Scientist: This site mixes exposed tyrosines with charged side chains across strands, loops and a helix. How can a nanobody cover the rings without stranding the charges? The target is DNA-directed RNA polymerase subunit epsilon, and both chains are numbered sequentially.

Target: MIFKVYYQESKKQNPKRENTHALYLDAVDYPTARAAVEENTPFNVEHIEQLSEKALAYEQQSPDFKLTEF

Starting nanobody: QVQLQESGGGLVQAGGSLRLSCAASGRTSDIYAMGWFRKAPGKEREFVAAIDLITGYTYYADSVKGRFAFSRDNAKNTVYLQMNSLKPEDTAVYYCVASDYGFSSLVFGRPDYYWGQGTQVTVSS

Predicted structure:
Amino acid sequence: MIFKVYYQESKKQNPKRENTHALYLDAVDYPTARAAVEENTPFNVEHIEQLSEKALAYEQQSPDFKLTEF
Amino acid sequence: QVQLQESGGGLVQAGGSLRLSCAASGRTSDIYAMGWFRKAPGKEREFVAAIDLITGYTYYADSVKGRFAFSRDNAKNTVYLQMNSLKPEDTAVYYCVASDYGFSSLVFGRPDYYWGQGTQVTVSS
Repeated sequence: MIFKVYYQESKKQNPKRENTHALYLDAVDYPTARAAVEENTPFNVEHIEQLSEKALAYEQQSPDFKLTEF
Repeated sequence: QVQLQESGGGLVQAGGSLRLSCAASGRTSDIYAMGWFRKAPGKEREFVAAIDLITGYTYYADSVKGRFAFSRDNAKNTVYLQMNSLKPEDTAVYYCVASDYGFSSLVFGRPDYYWGQGTQVTVSS
């Protein structure tokens, strides 16, 4: 399953929209996706969205799309 | 917690243009996507367009592709929908929506949306 992870690189207590980034990763479920980011990065995970097949196909058309591997 | 205010609707001749605006206020850090739906008399609500507020990526319904375009002003928490080459079939109430879950949920699924009150667009032949 492909997850879109919204995160911030800063440890600030109140996230700001300008500092929010997204990454994509392949994982078997939501807890696995969250653990992978938390165990391999210092990022502050804001939110995780699972992408449907249609959503993934659409977002893959972006030239900036890439899967993150740890 | 998020309020949406639409503007820019009106009457326009076929082939003409309008620019809709939607200003978001309140807890705007809680939203990840914004978009537009429309409701014409005798039809179900129809998805029109959406923008991912994080990546900037946009999605358009096939019926409006190439004619409608998103832009935004991050300083004002405002998105715009430029509607060109308007057709009588575009006549509807246009609703601004915002998603606190994500871009793909707004486009392909529906958990919970924030909705504006709507703005009327009328395209005369």

Colleague: Every structure and binding outcome here is a computational estimate, with no measurement behind it. Each variant is compared with the working design, the best so far.

Scientist: Take Ile54Ser, in CDR2. The isoleucine rests against the target's Tyr6, Thr20 and His21.

Colleague: Computed binding goes down sharply, and no reliable pose emerges. Serine is probably too small and polar to cover that patch.

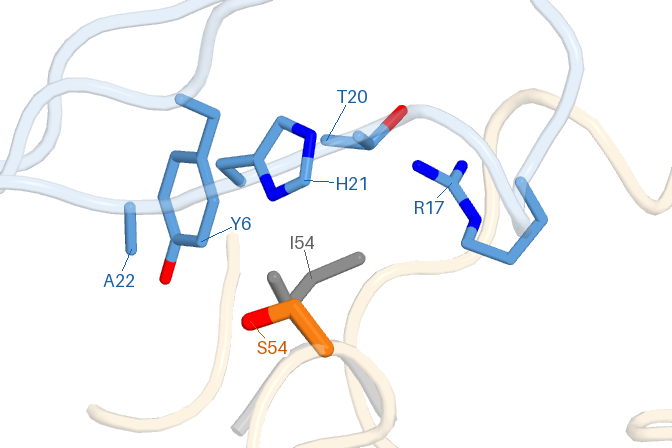
Ile54Ser overlaid on the earlier pose near target Tyr6, Thr20 and His21, with the old side chain gray, the new orange and target residues blue. The close-ups each come from a single predicted structure, whose polar contacts are dashed; the description keeps to bonds found in a majority of the models.

Scientist: What about Ile54Gln/Tyr59Gly? The binder's Tyr59, also in CDR2, lies against target Tyr58.

Colleague: That is computed to be very unfavorable, with no dependable placement. Glutamine adds polarity and glycine removes a ring, so either could be responsible.

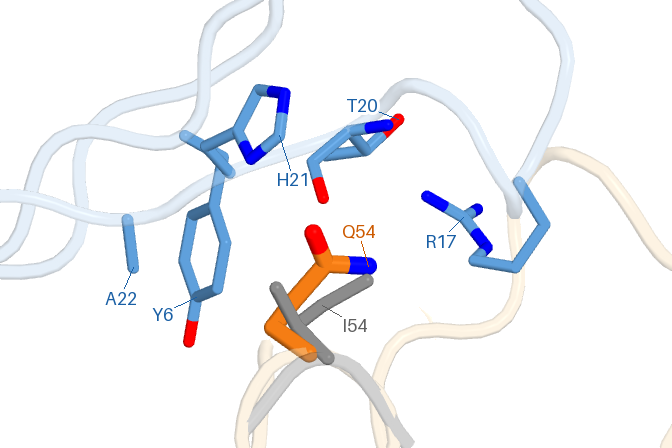
Ile54Gln overlaid on the earlier pose near target Tyr6, Thr20 and His21.

Scientist: And Ile54Leu alone, at that same patch?

Colleague: It is expected to hurt, though less than serine, and the pose is uncertain. Leucine is similarly hydrophobic, so isoleucine's branching close to the backbone seems to matter.

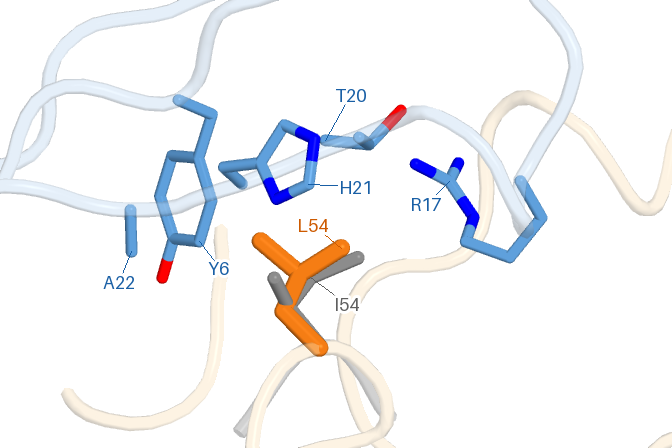
Ile54Leu overlaid on the earlier pose near target Tyr6, Thr20 and His21.

Scientist: How about Thr58Met/Ser105Tyr? These CDR2 and CDR3 residues make backbone hydrogen bonds to target Tyr58 and Glu49, respectively.

Colleague: Computed binding goes down, without a trustworthy pose. Larger side chains might displace those backbones, but the two effects cannot be separated.

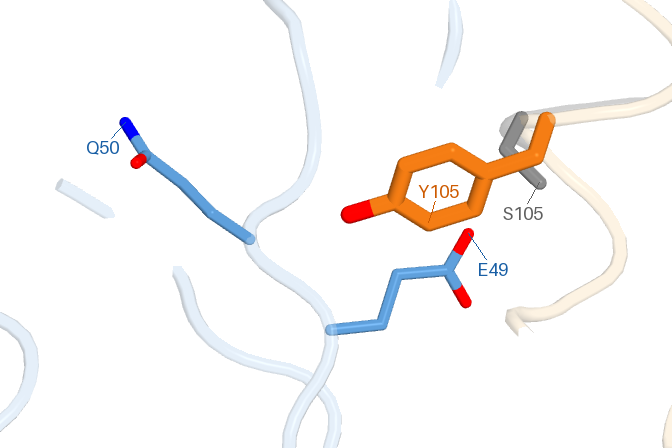
Ser105Tyr overlaid on the earlier pose near target Glu49 and Gln50.

Scientist: Consider Tyr32Lys/Ile54Trp. Besides the Ile54 patch, this involves CDR1, where Tyr32 touches target Tyr6, Arg17 and His47 and hydrogen-bonds to Glu46.

Colleague: The pair is expected to reduce affinity greatly, and no convincing complex forms. Lysine may sit poorly near target Arg17, or tryptophan may be too bulky.

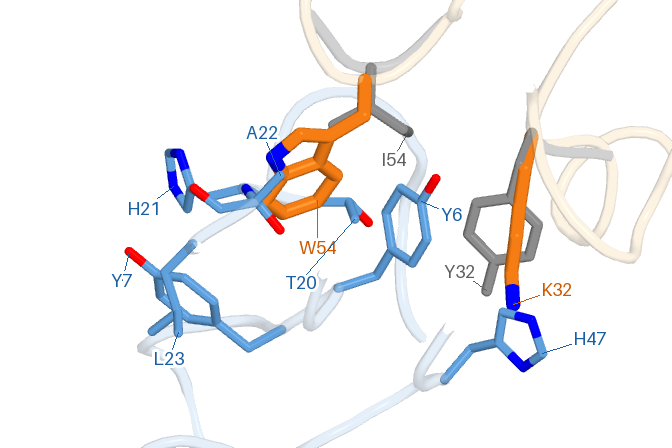
Tyr32Lys/Ile54Trp overlaid on the earlier pose near target Tyr6, Thr20 and His47.

Scientist: What of Tyr101Gln/Phe103Leu, in CDR3? Tyr101 lies on target His47 and Glu49, its backbone bonding to His47, while Phe103 meets target Tyr58.

Colleague: Computed binding is essentially unchanged, so the working design stays. Gln101 keeps the backbone bond, and Leu103 only grazes target Glu49 and Glu59. New hydrogen bonds, from binder Asp52 to target Tyr6 and binder Tyr59 to target Glu59, may offset the lost packing.

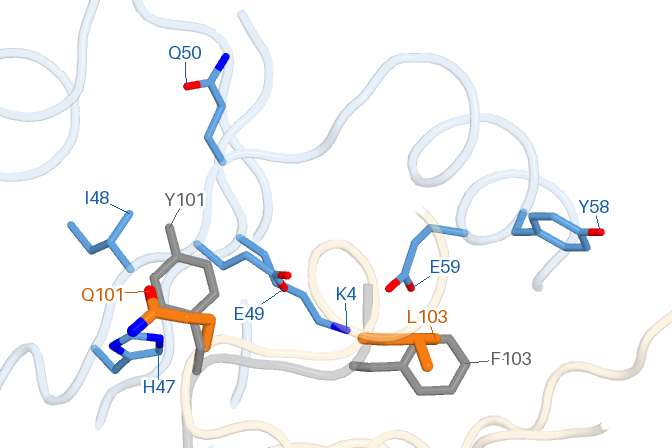
Tyr101Gln/Phe103Leu near target His47, Glu49, Tyr58 and Glu59.

Scientist: And Tyr101Phe, which removes the hydroxyl from the ring on target His47 and Glu49?

Colleague: It is computed to be unfavorable, and the placement becomes doubtful. The hydroxyl has no evident bonding partner, so the contacts don't explain this.

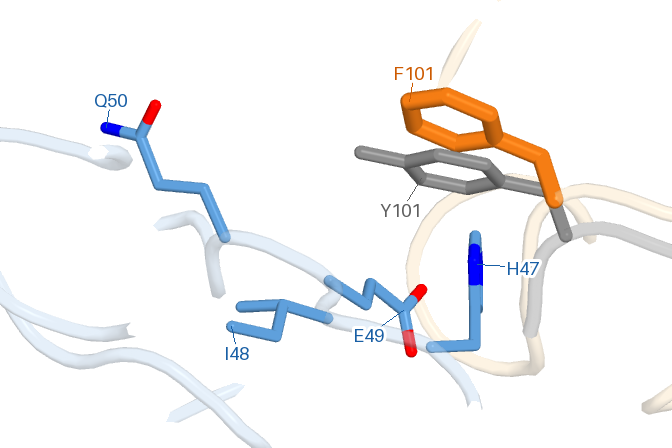
Tyr101Phe near target His47 and Glu49.

Scientist: Staying in CDR3, Ser104Ile/Phe108Trp? Ser104 touches target Ala55 and bonds through its backbone to Glu49. Phe108 covers the target helix at Lys54, Ala55 and Tyr58.

Colleague: Computed binding drops steeply, leaving no credible pose. Both residues grow, possibly crowding the loop against the helix.

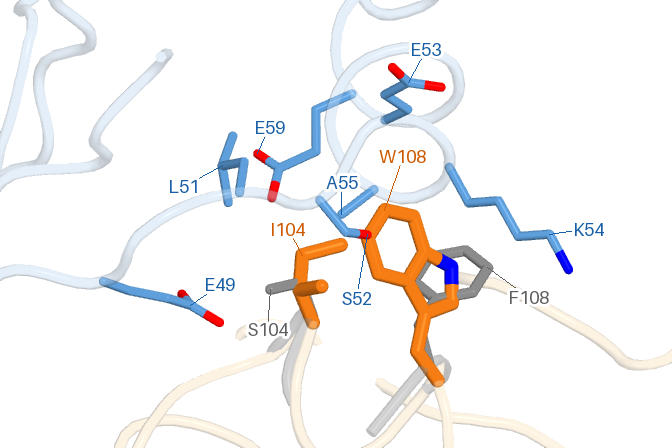
Ser104Ile/Phe108Trp overlaid on the earlier pose near target Glu49, Lys54 and Ala55.

Scientist: What happens with Ile54Ser/Tyr101Ile, changing the residues on target Tyr6 and His47?

Colleague: It is expected to hurt, again with an unresolved pose. Lost packing is a plausible cause, though nothing shows why the decline is milder than with Ile54Ser alone.

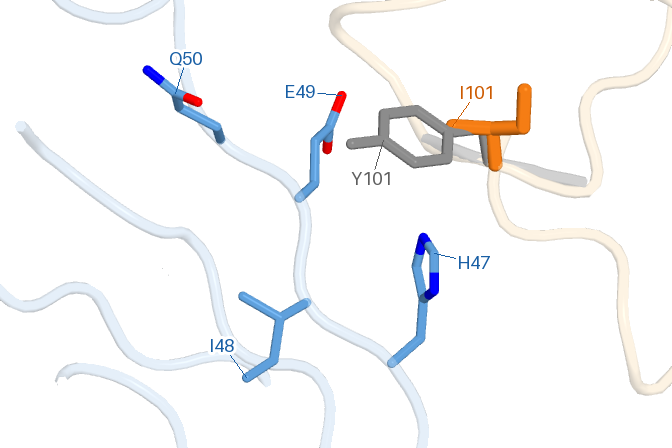
Tyr101Ile overlaid on the earlier pose near target His47 and Glu49.

Scientist: How does Ile31Leu/Val107Leu fare? In CDR1, the Ile31 backbone bonds to target Arg17. In CDR3, Val107 has no consistent contact.

Colleague: Computed binding goes up markedly, and this becomes the working design. Leu31 keeps the backbone bond. Leu107 reaches target Lys54, Ala55 and Tyr58, displacing Phe108 from the first two, and the binder's framework Phe47 now meets target Tyr58. Leucine's extra reach probably suits that helix, although neither substitution is tested alone.

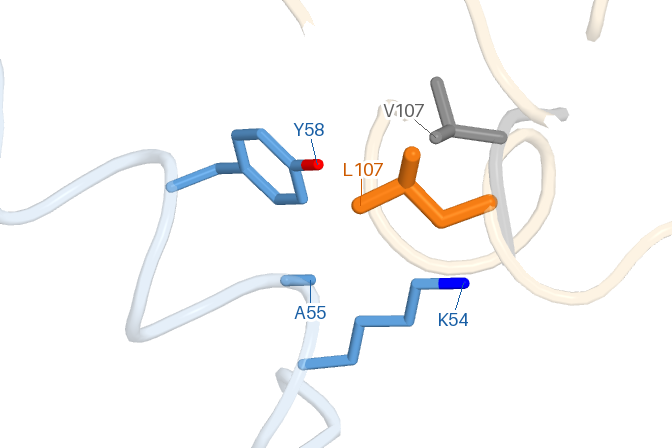
Val107Leu near target Lys54, Ala55 and Tyr58.

Scientist: From there, Tyr32Ile? The tyrosine still touches target Tyr6, Arg17 and His47 and bonds to Glu46.

Colleague: That is expected to reduce affinity severely, with no settled pose. Isoleucine offers neither a flat ring nor a hydroxyl, and both may be needed.

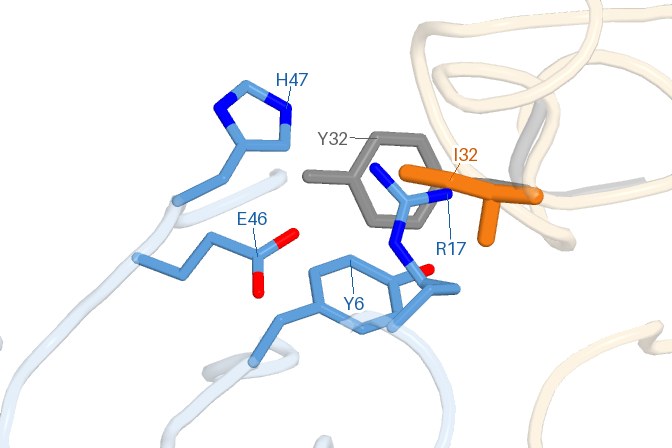
Tyr32Ile overlaid on the earlier pose near target Tyr6, Arg17, Glu46 and His47.

Scientist: And Tyr57Ile, in CDR2, where the ring leans on target Ser62 and Pro63?

Colleague: It is computed to be strongly unfavorable, and the pose is unreliable. A branched, wholly nonpolar side chain may fit this fairly polar edge badly.

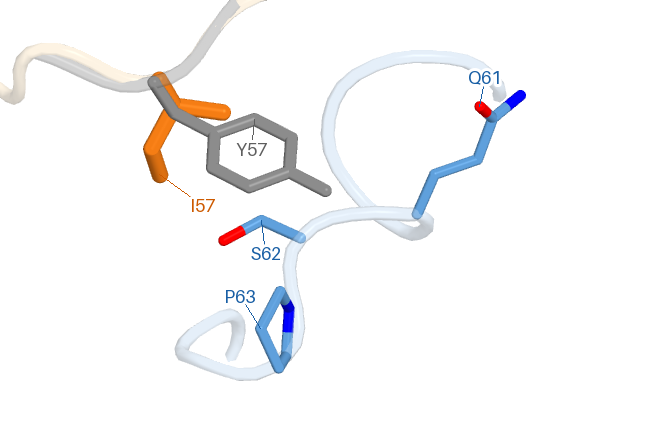
Tyr57Ile overlaid on the earlier pose near target Gln61, Ser62 and Pro63.

Scientist: What about Tyr32Ile/Phe103Tyr? Tyr32 sits as before, and Phe103 now contacts target Tyr58 and Glu59, with a backbone bond to Glu49.

Colleague: Computed binding falls a long way, with no clear placement. Tyr32Ile alone does that too, so we learn little about Tyr103.

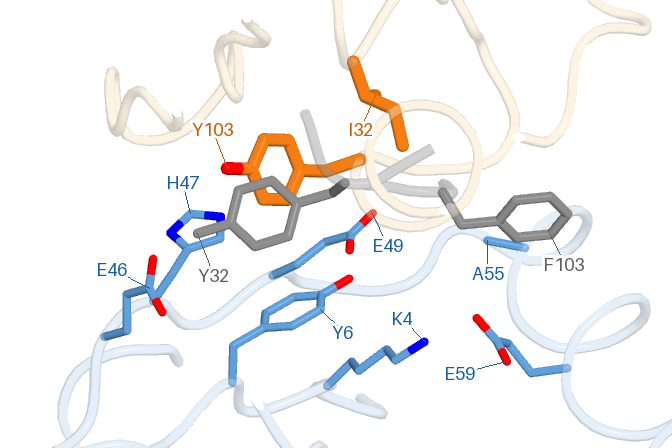
Tyr32Ile/Phe103Tyr near target Tyr6, Glu46, His47, Glu49 and Glu59.

Scientist: Then Phe103Arg, beside those target glutamates and Tyr58?

Colleague: It is expected to hurt badly, and no dependable complex appears. Despite the nearby acids, the position seems to prefer nonpolar packing, which fits leucine being tolerated in the earlier pair.

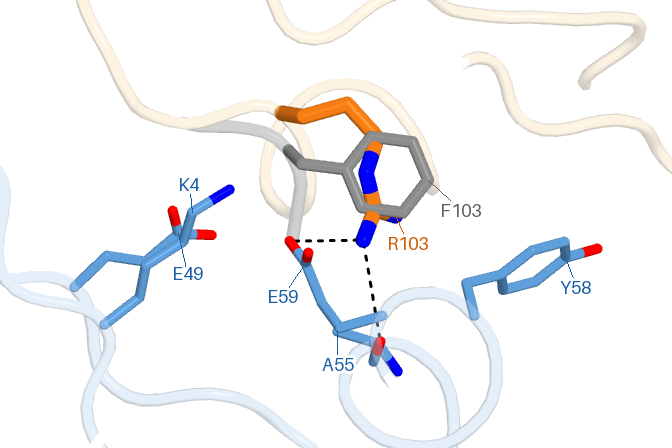
Phe103Arg near target Lys4, Glu49, Tyr58 and Glu59.

Scientist: How about Thr58Ile/Phe108Asp? Binder Thr58 now has no lasting contact, and Phe108 rests on target Ser52.

Colleague: The pair is expected to enhance affinity and is carried forward. Ile58 stays clear of the target, while Asp108 hydrogen-bonds to Ser52, although Phe103 loses its backbone bond. With Leu107 covering the helix, a polar partner may suit that serine better, but the credit could be shared.

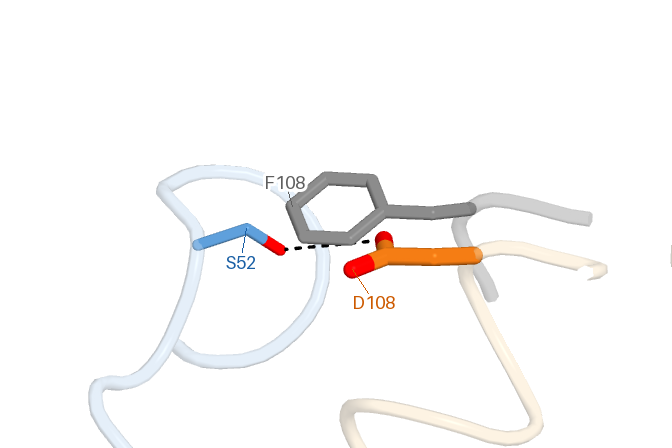
Phe108Asp near target Ser52.

Scientist: And Tyr57Gln? That tyrosine currently lies along target Gln61, Ser62 and Pro63.

Colleague: Computed binding goes up, giving a new working design. Gln57 itself only brushes the target. However, binder Asp52 gains packing and a hydrogen bond with target Tyr6 and moves clear of the like-charged Glu59, while binder Tyr59 bonds to target Lys4. Some CDR1 and CDR2 packing is lost, but flexible, polar glutamine may let CDR2 settle in a way isoleucine cannot.

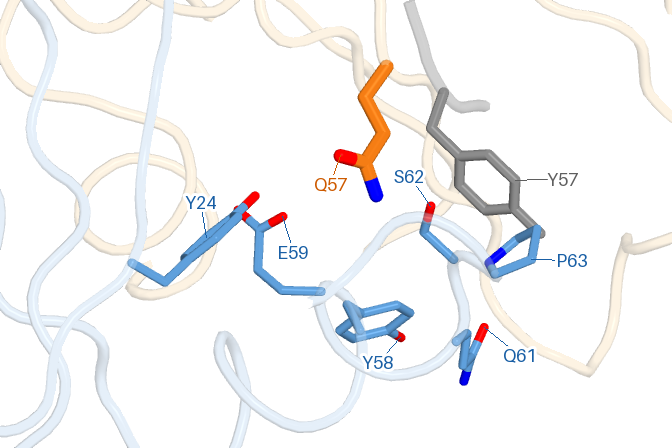
Tyr57Gln near target Tyr24, Tyr58, Glu59 and Ser62.

Scientist: What about Leu31Ile/Gly102His? The Leu31 backbone bonds to target Arg17, and Gly102, in CDR3, just skims target Glu49.

Colleague: That is computed to be highly unfavorable. Ile31 keeps the bond and His102 packs against target Tyr6 and His47, but binder Tyr32 loses His47 and Tyr101 loses Glu49. Histidine probably crowds its neighbors, though restoring Ile31 may also cost something.

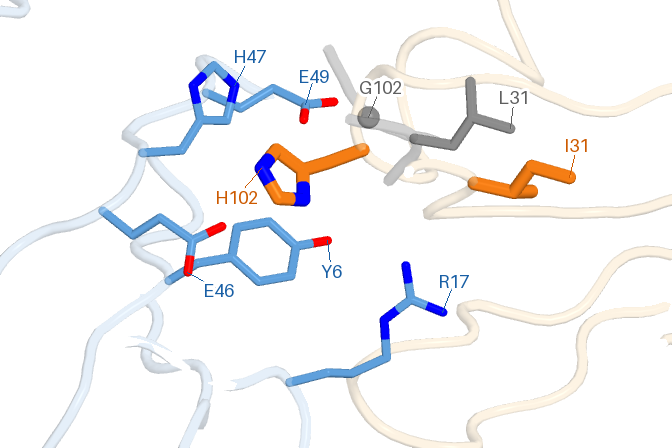
Leu31Ile/Gly102His near target Tyr6, Arg17, His47 and Glu49.

Scientist: And Asp52Ile/Tyr101Asp? Binder Asp52 forms a salt bridge with target Lys4 and bonds to Tyr6. Tyr101 lies on target His47 and Glu49.

Colleague: Computed binding goes down sharply. Ile52 still touches target Tyr6 but gives up the salt bridge and hydrogen bond. Asp101 bonds to target His47, yet loses the ring's packing and brings negative charge toward Glu49. Either change could explain the decline.

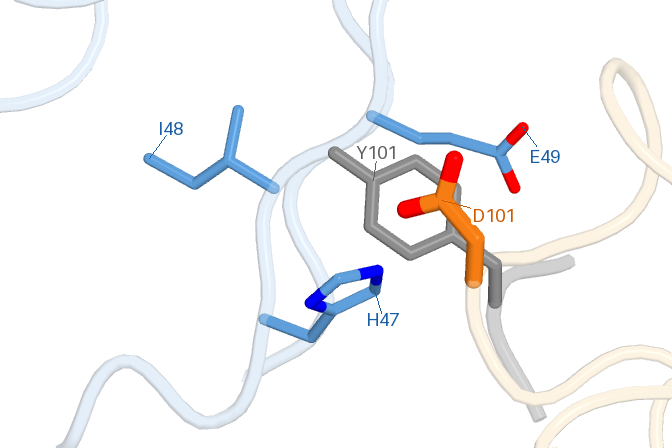
Tyr101Asp near target His47, Ile48 and Glu49.

Scientist: Which design comes out best overall?

Colleague: The one carrying Ile31Leu/Tyr57Gln/Thr58Ile/Val107Leu/Phe108Asp. Its computed binding is far above the start's, and its interface is predicted with confidence.

Final nanobody: QVQLQESGGGLVQAGGSLRLSCAASGRTSDLYAMGWFRKAPGKEREFVAAIDLITGQIYYADSVKGRFAFSRDNAKNTVYLQMNSLKPEDTAVYYCVASDYGFSSLLDGRPDYYWGQGTQVTVSS

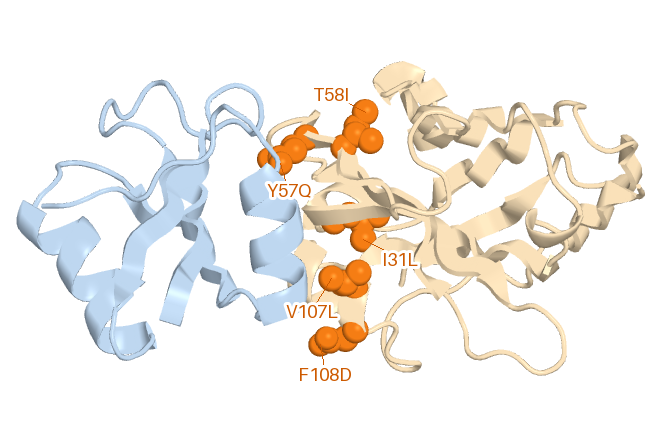
The whole final complex, with the target pale blue, the binder pale orange and side chains that differ from the start as orange spheres.

Scientist: So what does this target want from a binder?

Colleague: Around target Tyr6, the predictions favor the binder's Ile54 for its hydrophobic shape, Tyr32 for its ring and its bond to target Glu46, and Asp52 as a partner for target Lys4. On the target helix around Tyr58, they favor nonpolar cover from binder Phe47, Phe103 and Leu107, with Tyr59 adding hydrogen bonds. Backbone bonds hold CDR1 to target Arg17 and CDR3 to target His47 and Glu49, where Tyr101 also packs. At the edges, polar Gln57 is expected to help, and Asp108 may too.

The predictions argue against replacing binder Tyr32 or Ile54, and against isoleucine at 57, phenylalanine at 101 or arginine at 103. Less certainly, since those substitutions come in pairs, they favor keeping the binder's salt bridge and avoiding bulk at its positions 102, 104 and 105.